# Reading the interface between a minibinder and a Hymenobacter NTF2 family protein

A proline sits between a phenylalanine and a glycine in a loop of our target, a nuclear transport factor 2 (NTF2) family protein from Hymenobacter. Its rigid, nonpolar ring forms part of the site covered by a 69-residue minibinder. The structures and binding effects described here are all computed, and none comes from a measurement.

Target sequence: MLPLPSPIAAYMQAVQANDTTAALHCFAPRAHVHDDGQHYSGRDEIGAWLTRTQQATPFTQEVTHAEPGTDETVVTLRVTGDFPGSPLCLRAHFRLDGGLIHDLRIHG

Starting binder: SLSDDEILEEIFSEERFKKHLRFAKIYWAQQYGDYFNEDDDEETFQARLRRLVRDGKVSAEEIRRFMAP

Predicted starting complex, target first:
């Protein structure tokens, strides 16, 4: 497994620990998230999204692959939880700026 | 016995369906990509599941079993 850049590794650790404050601080102040057909801009919206995601279906994530690139890092996740169809493979596209996550796009 | 439409409406009203909606959308888009966009809202996703059943690709009972605990 390829090593993850620090903000991505910290984000994954925070999400796994259900620490939304730590997860939020991995994002740049004007970062964007695209998940589940919705777009979230800035820390207030992203924080709300993190809280809703944590409160919805509990799950754990395992990084199964990480593909570094010039413009983005693509992380493949195996997501396991008490939900129909578990486990699922997801892909998260991280774009970094200044050591923080500037853009995150999640899809299956 | 319940019709397919009645079974689906029962499924869609359950808290478990709403709770797992995000992952259900991903799952069904991976299985039947021509029917689904994982970014669809809940109403659109429900319509696509009804279409999948109407087209005979799965039964409403199969969807109920998939959603069961």
């Amino acid at each position: 497994m390829l090593p993850l850049p620090s903000p991505i590794a910290a984000y994954m650790q925070a999400v796994q620990a259900n620490d939304t404050t730590a997860a939020l601080h991995c994002f740049a102040p004007r970062a964007h998230v695209h998940d589940d057909g919705q777009h979230y801009s800035g820390r207030d919206e992203i924080g709300a999204w993190l809280t809703r995601t944590q409160q919805a279906t509990p799950f754990t994530q395992e990084v199964t692959h990480a593909e570094p690139g010039t413009d983005e890092t693509v992380v493949t996740l195996r997501v396991t939880g008490d939900f129909p169809g578990s486990p699922l493979c997801l892909r998260a596209h991280f774009r970094l700026d200044g050591g923080l996550i500037h853009d995150l796009r999640i899809h299956g | 016995s319940l019709s397919d439409d009645e079974i689906l409406e029962e499924i869609f009203s359950e808290e478990r369906f709403k709770k797992h909606l995000r992952f259900a959308k991903i799952y069904w888009a991976q299985q039947y990509g021509d029917y689904f966009n994982e970014d669809d809202d809940e109403e659109t996703f429900q319509a696509r599941l009804r279409r999948l059943v109407r087209d005979g690709k799965v039964s409403a009972e199969e969807i109920r079993r998939f959603m069961a605990p």

The proline is the target's Pro84. The binder's helix 2 runs past it, setting His20, Phe23, Ile26 and Tyr27 against a mostly nonpolar target surface that includes Phe83 and Leu88. On the same helix, Arg22 and Lys25 pair with the target's Asp35 and Asp36. Helix 4 brings Phe66 and Met67 up to the proline, while a binder loop carrying Glu38 reaches the target's C-terminus.

Each mutant makes one change to the best design so far and is compared with it.

## Helices 1 and 2 and the acidic binder loop

With Ser13Glu, predicted binding stays put. This position in helix 1 has no lasting contact with the target as either serine or glutamate, so the added length and negative charge appear to have nothing to act on. The starting design remains the reference.

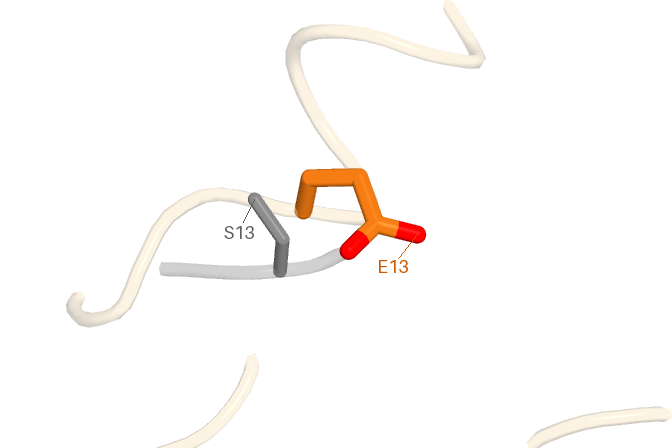
Ser13Glu, with the old side chain in gray and the new one in orange; target residues, blue in the close-ups, are too distant to be drawn here. Only one of the repeated predictions is pictured each time, with dashes for its possible hydrogen bonds; the text follows the consensus of the predictions, so the two can differ.

Following Lys25Arg, modelled binding to the target is reduced. Both side chains form a salt bridge from helix 2 to the target's Asp36, so the charge pairing survives. Elsewhere, however, binder Phe23 leaves target Thr57, and binder Glu38 and Asp39 lose their hydrogen bonds to the target backbone at Gly108 and Gly37. Accommodating arginine's broader tip may shift the binder, and lysine stays.

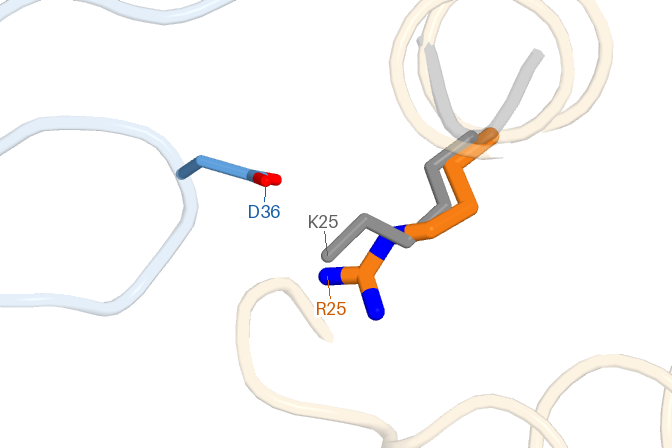
Lys25Arg beside the target's Asp36.

The Phe23Trp mutant's affinity is estimated to be close to that of the best design so far. Phe23, in helix 2, lies against the target's Thr57, Phe59, Val79, Phe83 and Leu88, and tryptophan keeps all but Thr57. Binder His20 also loses its hydrogen bond to that threonine, while binder Gln30 gains contact with target Gly108. This hydrophobic patch seems to accept a larger ring without rewarding it, so the change is not kept.

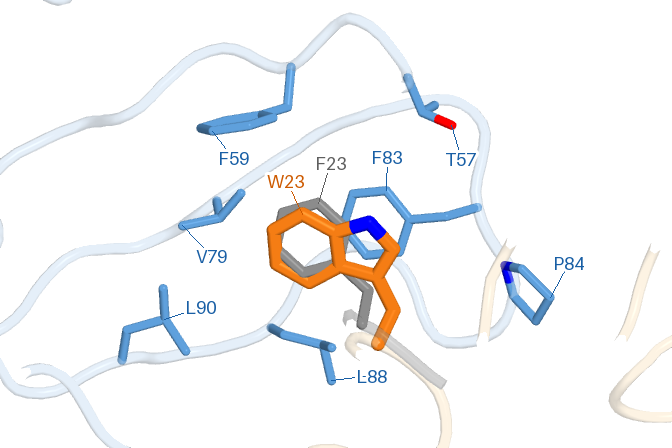
Phe23Trp among target residues including Phe59, Val79, Phe83 and Leu88.

With Glu38Asn, computed binding holds about level. The glutamate, in the binder's loop, rests on the target's His107 and hydrogen-bonds to the backbone of Gly108. The shorter, neutral asparagine only grazes these residues and target Asp36, and binder Phe23 loses touch with target Thr57. Glu38 stays, but its hydrogen bond seems to be worth little, perhaps because water can satisfy the same groups.

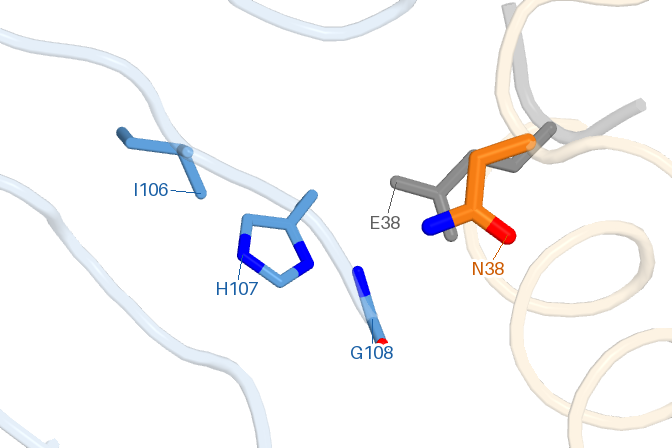
Glu38Asn with the target's Ile106, His107 and Gly108.

## Helix 4 beside the target's proline

Following Met67Arg, binding is predicted to weaken. Methionine lays its flexible, nonpolar chain against the target's Pro84, whereas arginine hardly meets it. A proline ring offers a charged group no partner, so the likely cost is hydrophobic contact lost with nothing in return.

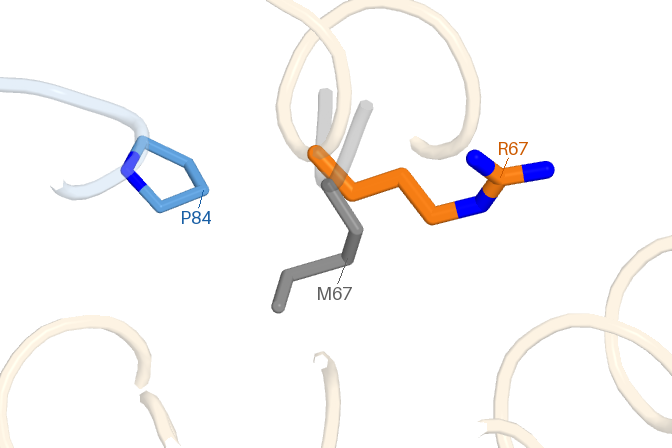
Met67Arg next to the target's Pro84.

For Met67Leu, estimated affinity is about that of the best design so far. Leucine sits against the target's Pro84 just as methionine does. Read alongside the arginine result, this suggests that nonpolar contact matters here more than exact shape. Met67 is retained.

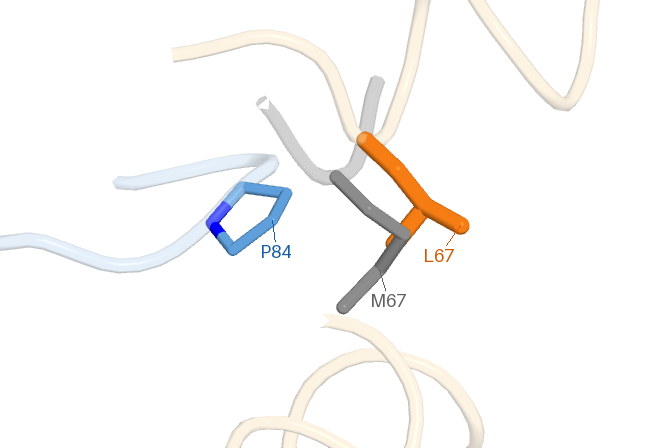
Met67Leu next to the target's Pro84.

## Helix 2 along the proline loop

With His20Phe, predicted binding goes up. Histidine lies against the target's Thr57, Phe83 and Pro84, with hydrogen bonds to Thr57 and the backbone of Asp82. Phenylalanine gives up those bonds but fits against all the same residues, while binder Phe23 loses contact with target Thr57 and Val79. A polar group must shed water to enter an interface, so a nonpolar ring may fill this spot more cheaply. Phe20 is carried forward.

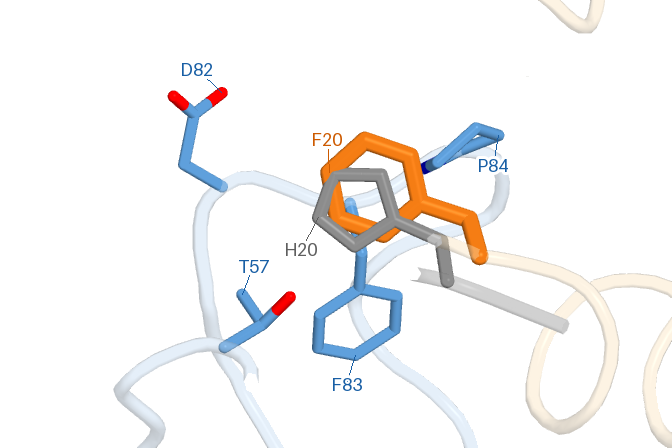
His20Phe with the target's Thr57, Asp82, Phe83 and Pro84.

Following Phe20Ile, modelled binding is reduced. Isoleucine keeps the target's Phe83 and Pro84 but no longer reaches Thr57 or Asp82. Binder Arg16 gains a salt bridge to target Asp82, and binder Phe23 recovers target Val79, without making up the difference. Hydrophobicity alone seems insufficient, since a short, branched chain cannot span what a flat ring does.

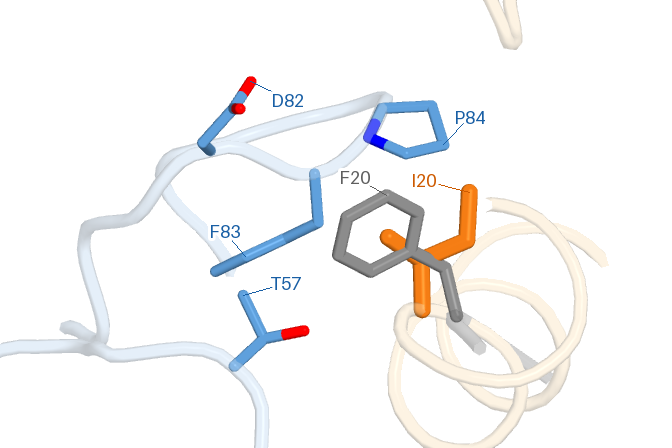
Phe20Ile with the target's Thr57, Asp82, Phe83 and Pro84.

The Arg16Gln mutant's affinity is estimated to be far below that of the best design so far. At this helix 2 position, arginine and glutamine both merely brush the target's Pro84, so the contacts do not explain the drop. Losing a positive charge in the neighborhood of target Asp82 is one possibility.

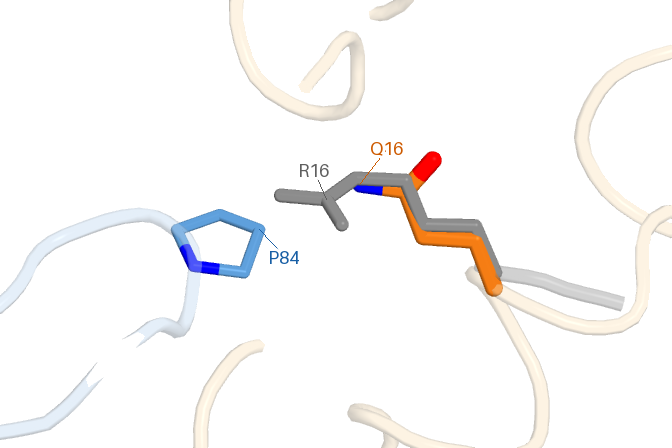
Arg16Gln near the target's Pro84.

With Phe20Ala, computed binding falls sharply. Alanine's methyl group touches only the target's Pro84, abandoning Thr57, Asp82 and Phe83. Binder Phe23 again picks up target Val79, to little avail. Because alanine simply removes the ring, the result suggests that the ring supplies substantial packing.

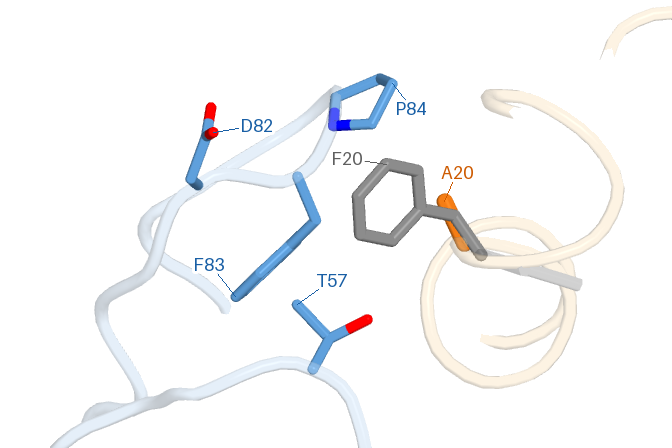
Phe20Ala with the target's Thr57, Asp82, Phe83 and Pro84.

Following Phe20Tyr, binding is expected to be weaker. Tyrosine keeps the ring contacts with the target's Thr57, Phe83 and Pro84 but loses Asp82. Its only addition is a hydroxyl, which may need more room or a better hydrogen-bond partner than the site provides. Phe20 stays.

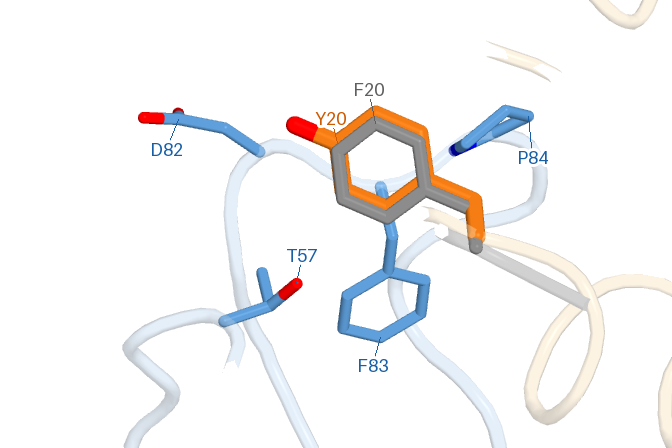
Phe20Tyr with the target's Thr57, Asp82, Phe83 and Pro84.

For Ala24Leu, estimated affinity is higher than that of the best design so far. Ala24 sits one helical turn from Phe20 and makes no persistent contact with the target. Leucine is long enough to reach the target's Pro84, and no other contact is lost. The gain probably comes from enclosing the proline more fully in nonpolar side chains. Leu24 is carried forward with Phe20.

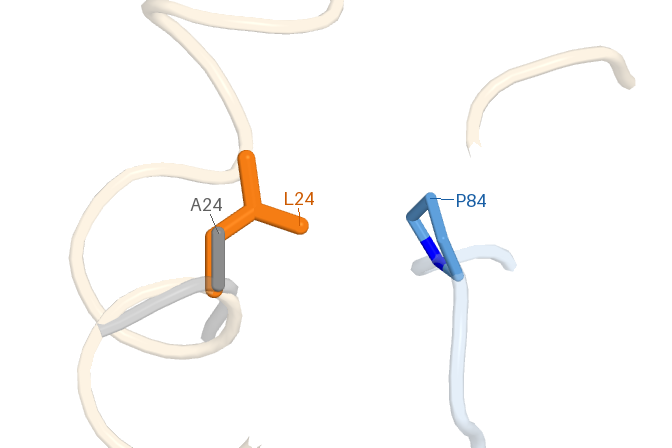
Ala24Leu beside the target's Pro84.

## The hydrophobic center and its charged borders

With Phe23Arg, predicted binding goes down. In the current design Phe23 contacts the target's Phe59, Val79, Phe83 and Leu88, and arginine retains only Phe83 and Leu88. Binder Phe20 also slips away from target Asp82. Given that tryptophan is tolerated here, the trouble is more likely charge and poor coverage of a greasy patch than size.

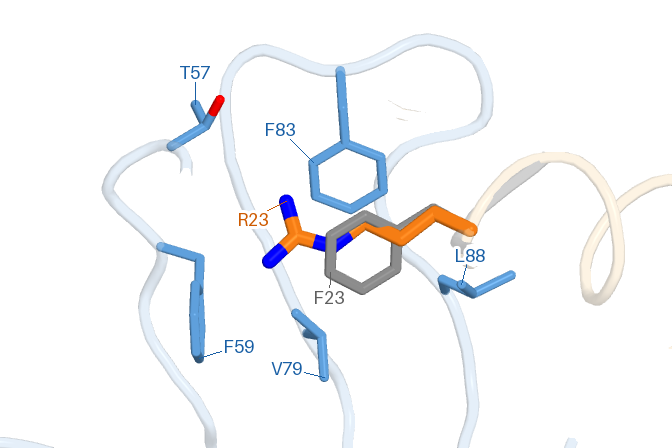
Phe23Arg among the target's Thr57, Phe59, Val79, Phe83 and Leu88.

Following Lys25Glu, modelled binding is greatly reduced. Lysine forms a salt bridge with the target's Asp36, and glutamate would put a negative charge beside that acid. Repulsion is a reasonable inference, but this mutant cannot be placed on the target with any certainty, so its contacts are unknown.

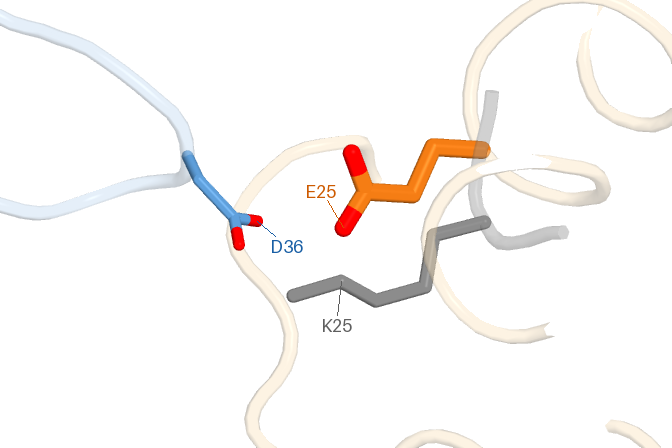
Lys25Glu laid onto the earlier design's pose, with the target's Asp36.

The Phe20Lys mutant's affinity is estimated to be lower than that of the best design so far. Lysine makes a salt bridge with the target's Asp82, hydrogen-bonds to its backbone and still touches Phe83, but it leaves Thr57 and Pro84. Binder Lys19 gains a backbone hydrogen bond to target Thr57, while binder Asp39 comes close to the like-charged target Asp36. The new polar bonds apparently cannot pay for the lost ring packing and possible repulsion.

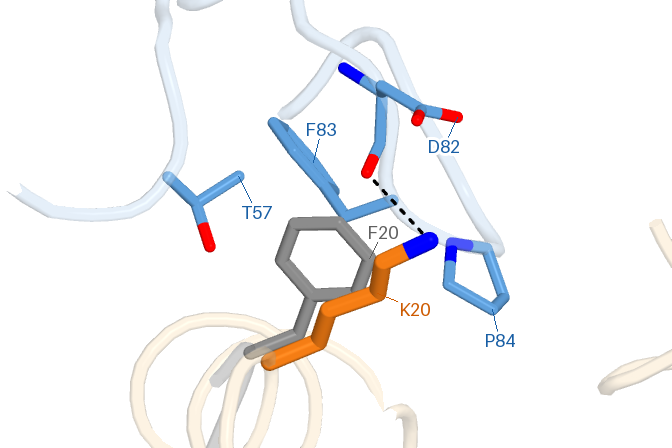
Phe20Lys with the target's Thr57, Asp82, Phe83 and Pro84.

With Phe66Ser, computed binding drops steeply. From helix 4, phenylalanine covers the target's Pro84 and Gly85, whereas the small, polar serine scarcely reaches the proline. Glycine has no side chain and lets a ring lie close to the backbone, so the change probably removes a snug cover from this loop.

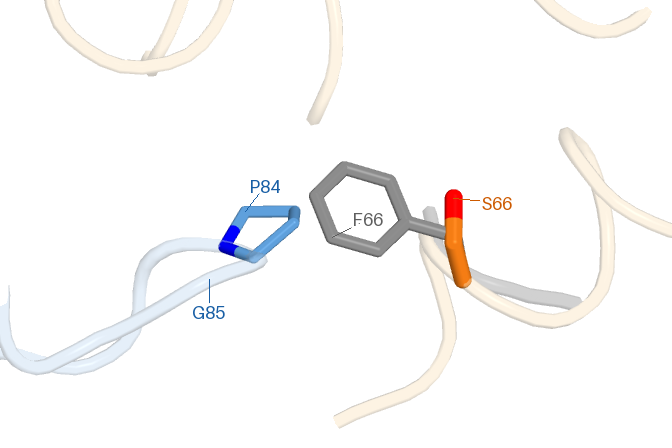
Phe66Ser with the target's Pro84 and Gly85.

Following Arg22Asn, binding is predicted to decline. Arginine extends from helix 2 to form a salt bridge with the target's Asp35 while leaning on Asp36. Asparagine keeps the Asp36 contact but has neither the charge nor the reach for the bridge, which likely accounts for the loss.

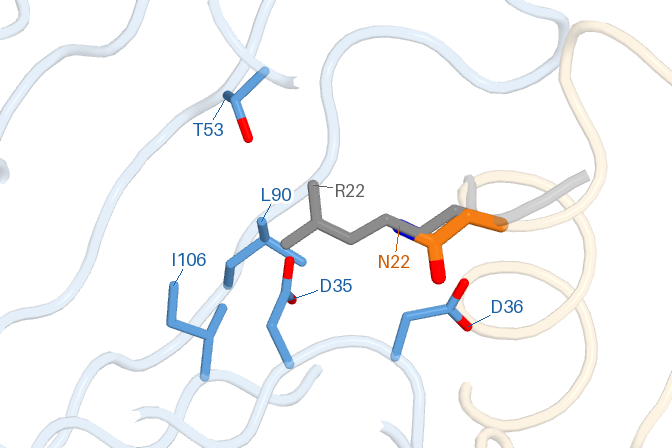
Arg22Asn with the target's Asp35, Asp36, Thr53, Leu90 and Ile106.

For Arg16Lys, estimated affinity is below that of the best design so far. Arginine makes only glancing contact with the target's Asp82 and Pro84, and lysine makes none that lasts. Since lysine is also positive, charge alone cannot explain why arginine outperforms both it and glutamine. Arginine's reach or flat guanidinium group may matter, but such faint contacts leave the cause open.

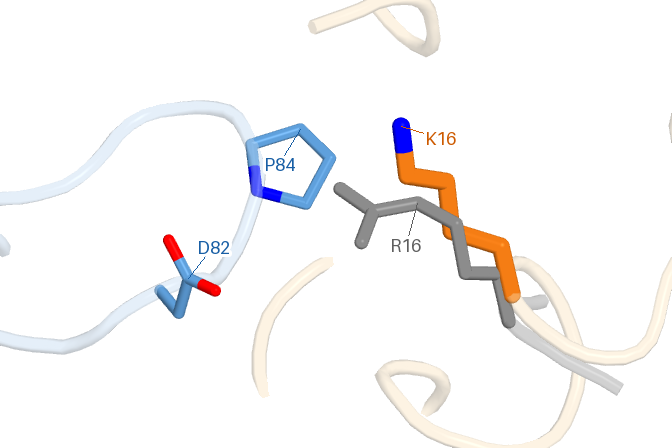
Arg16Lys near the target's Asp82 and Pro84.

With Phe20His, predicted binding stays about the same. This restores the starting residue, now in the company of Leu24. Histidine keeps the packing against the target's Thr57, Phe83 and Pro84 and regains its hydrogen bonds to Thr57 and the Asp82 backbone. Binder Arg16 settles onto target Pro84, the backbone of binder Lys19 bonds to target Thr57, and binder Asp39 nears the like charge of target Asp36.

Phenylalanine's earlier advantage is not seen here, so it may depend on the neighboring residues. Phe20 stays. Of the side chains tried at this position, only these two span the target's Thr57, Asp82, Phe83 and Pro84 together, which may be why they fare best.

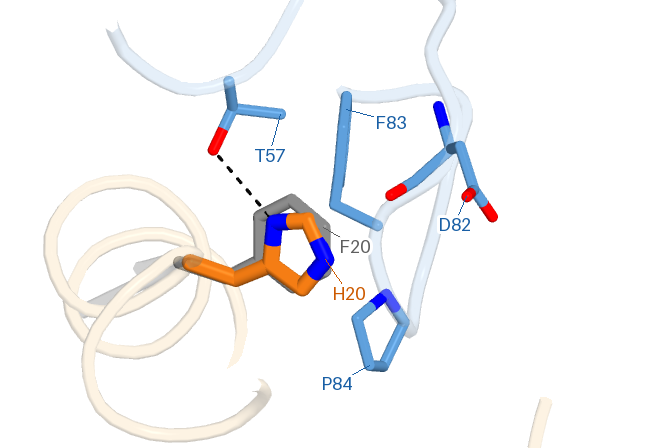
Phe20His with the target's Thr57, Asp82, Phe83 and Pro84.

## The interface as a whole

The best design overall is His20Phe/Ala24Leu. It is predicted to bind far better than the starting design, and its interface is modelled with confidence.

Final binder: SLSDDEILEEIFSEERFKKFLRFLKIYWAQQYGDYFNEDDDEETFQARLRRLVRDGKVSAEEIRRFMAP

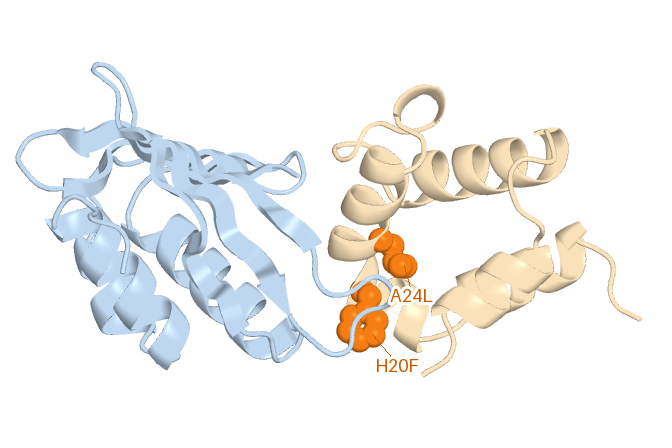
The final complex, with the target in pale blue, the binder in pale orange and the His20Phe/Ala24Leu side chains as orange spheres.

The predictions favor a binder that surrounds the target's Pro84 loop with close, mostly nonpolar packing. Binder position 20 does best with a compact ring, either phenylalanine or, alongside Leu24, histidine. Leucine suits position 24, phenylalanine suits 66, and methionine or leucine serves at 67. Position 23 calls for an aromatic side chain, phenylalanine or tryptophan, against the target's Phe59, Val79, Phe83 and Leu88.

At the borders, the predictions favor binder Arg22 and Lys25 opposite the target's Asp35 and Asp36, and they favor binder Arg16 despite its faint contacts. Binder positions 13 and 38 tolerate the changes tried. The changes to avoid in the binder are a positive charge at 20, 23 or 67, a small side chain at 20 or 66, isoleucine or tyrosine at 20, and loss or reversal of the charges at 16, 22 and 25. Even exchanging lysine and arginine, at 16 or 25, is predicted to weaken binding.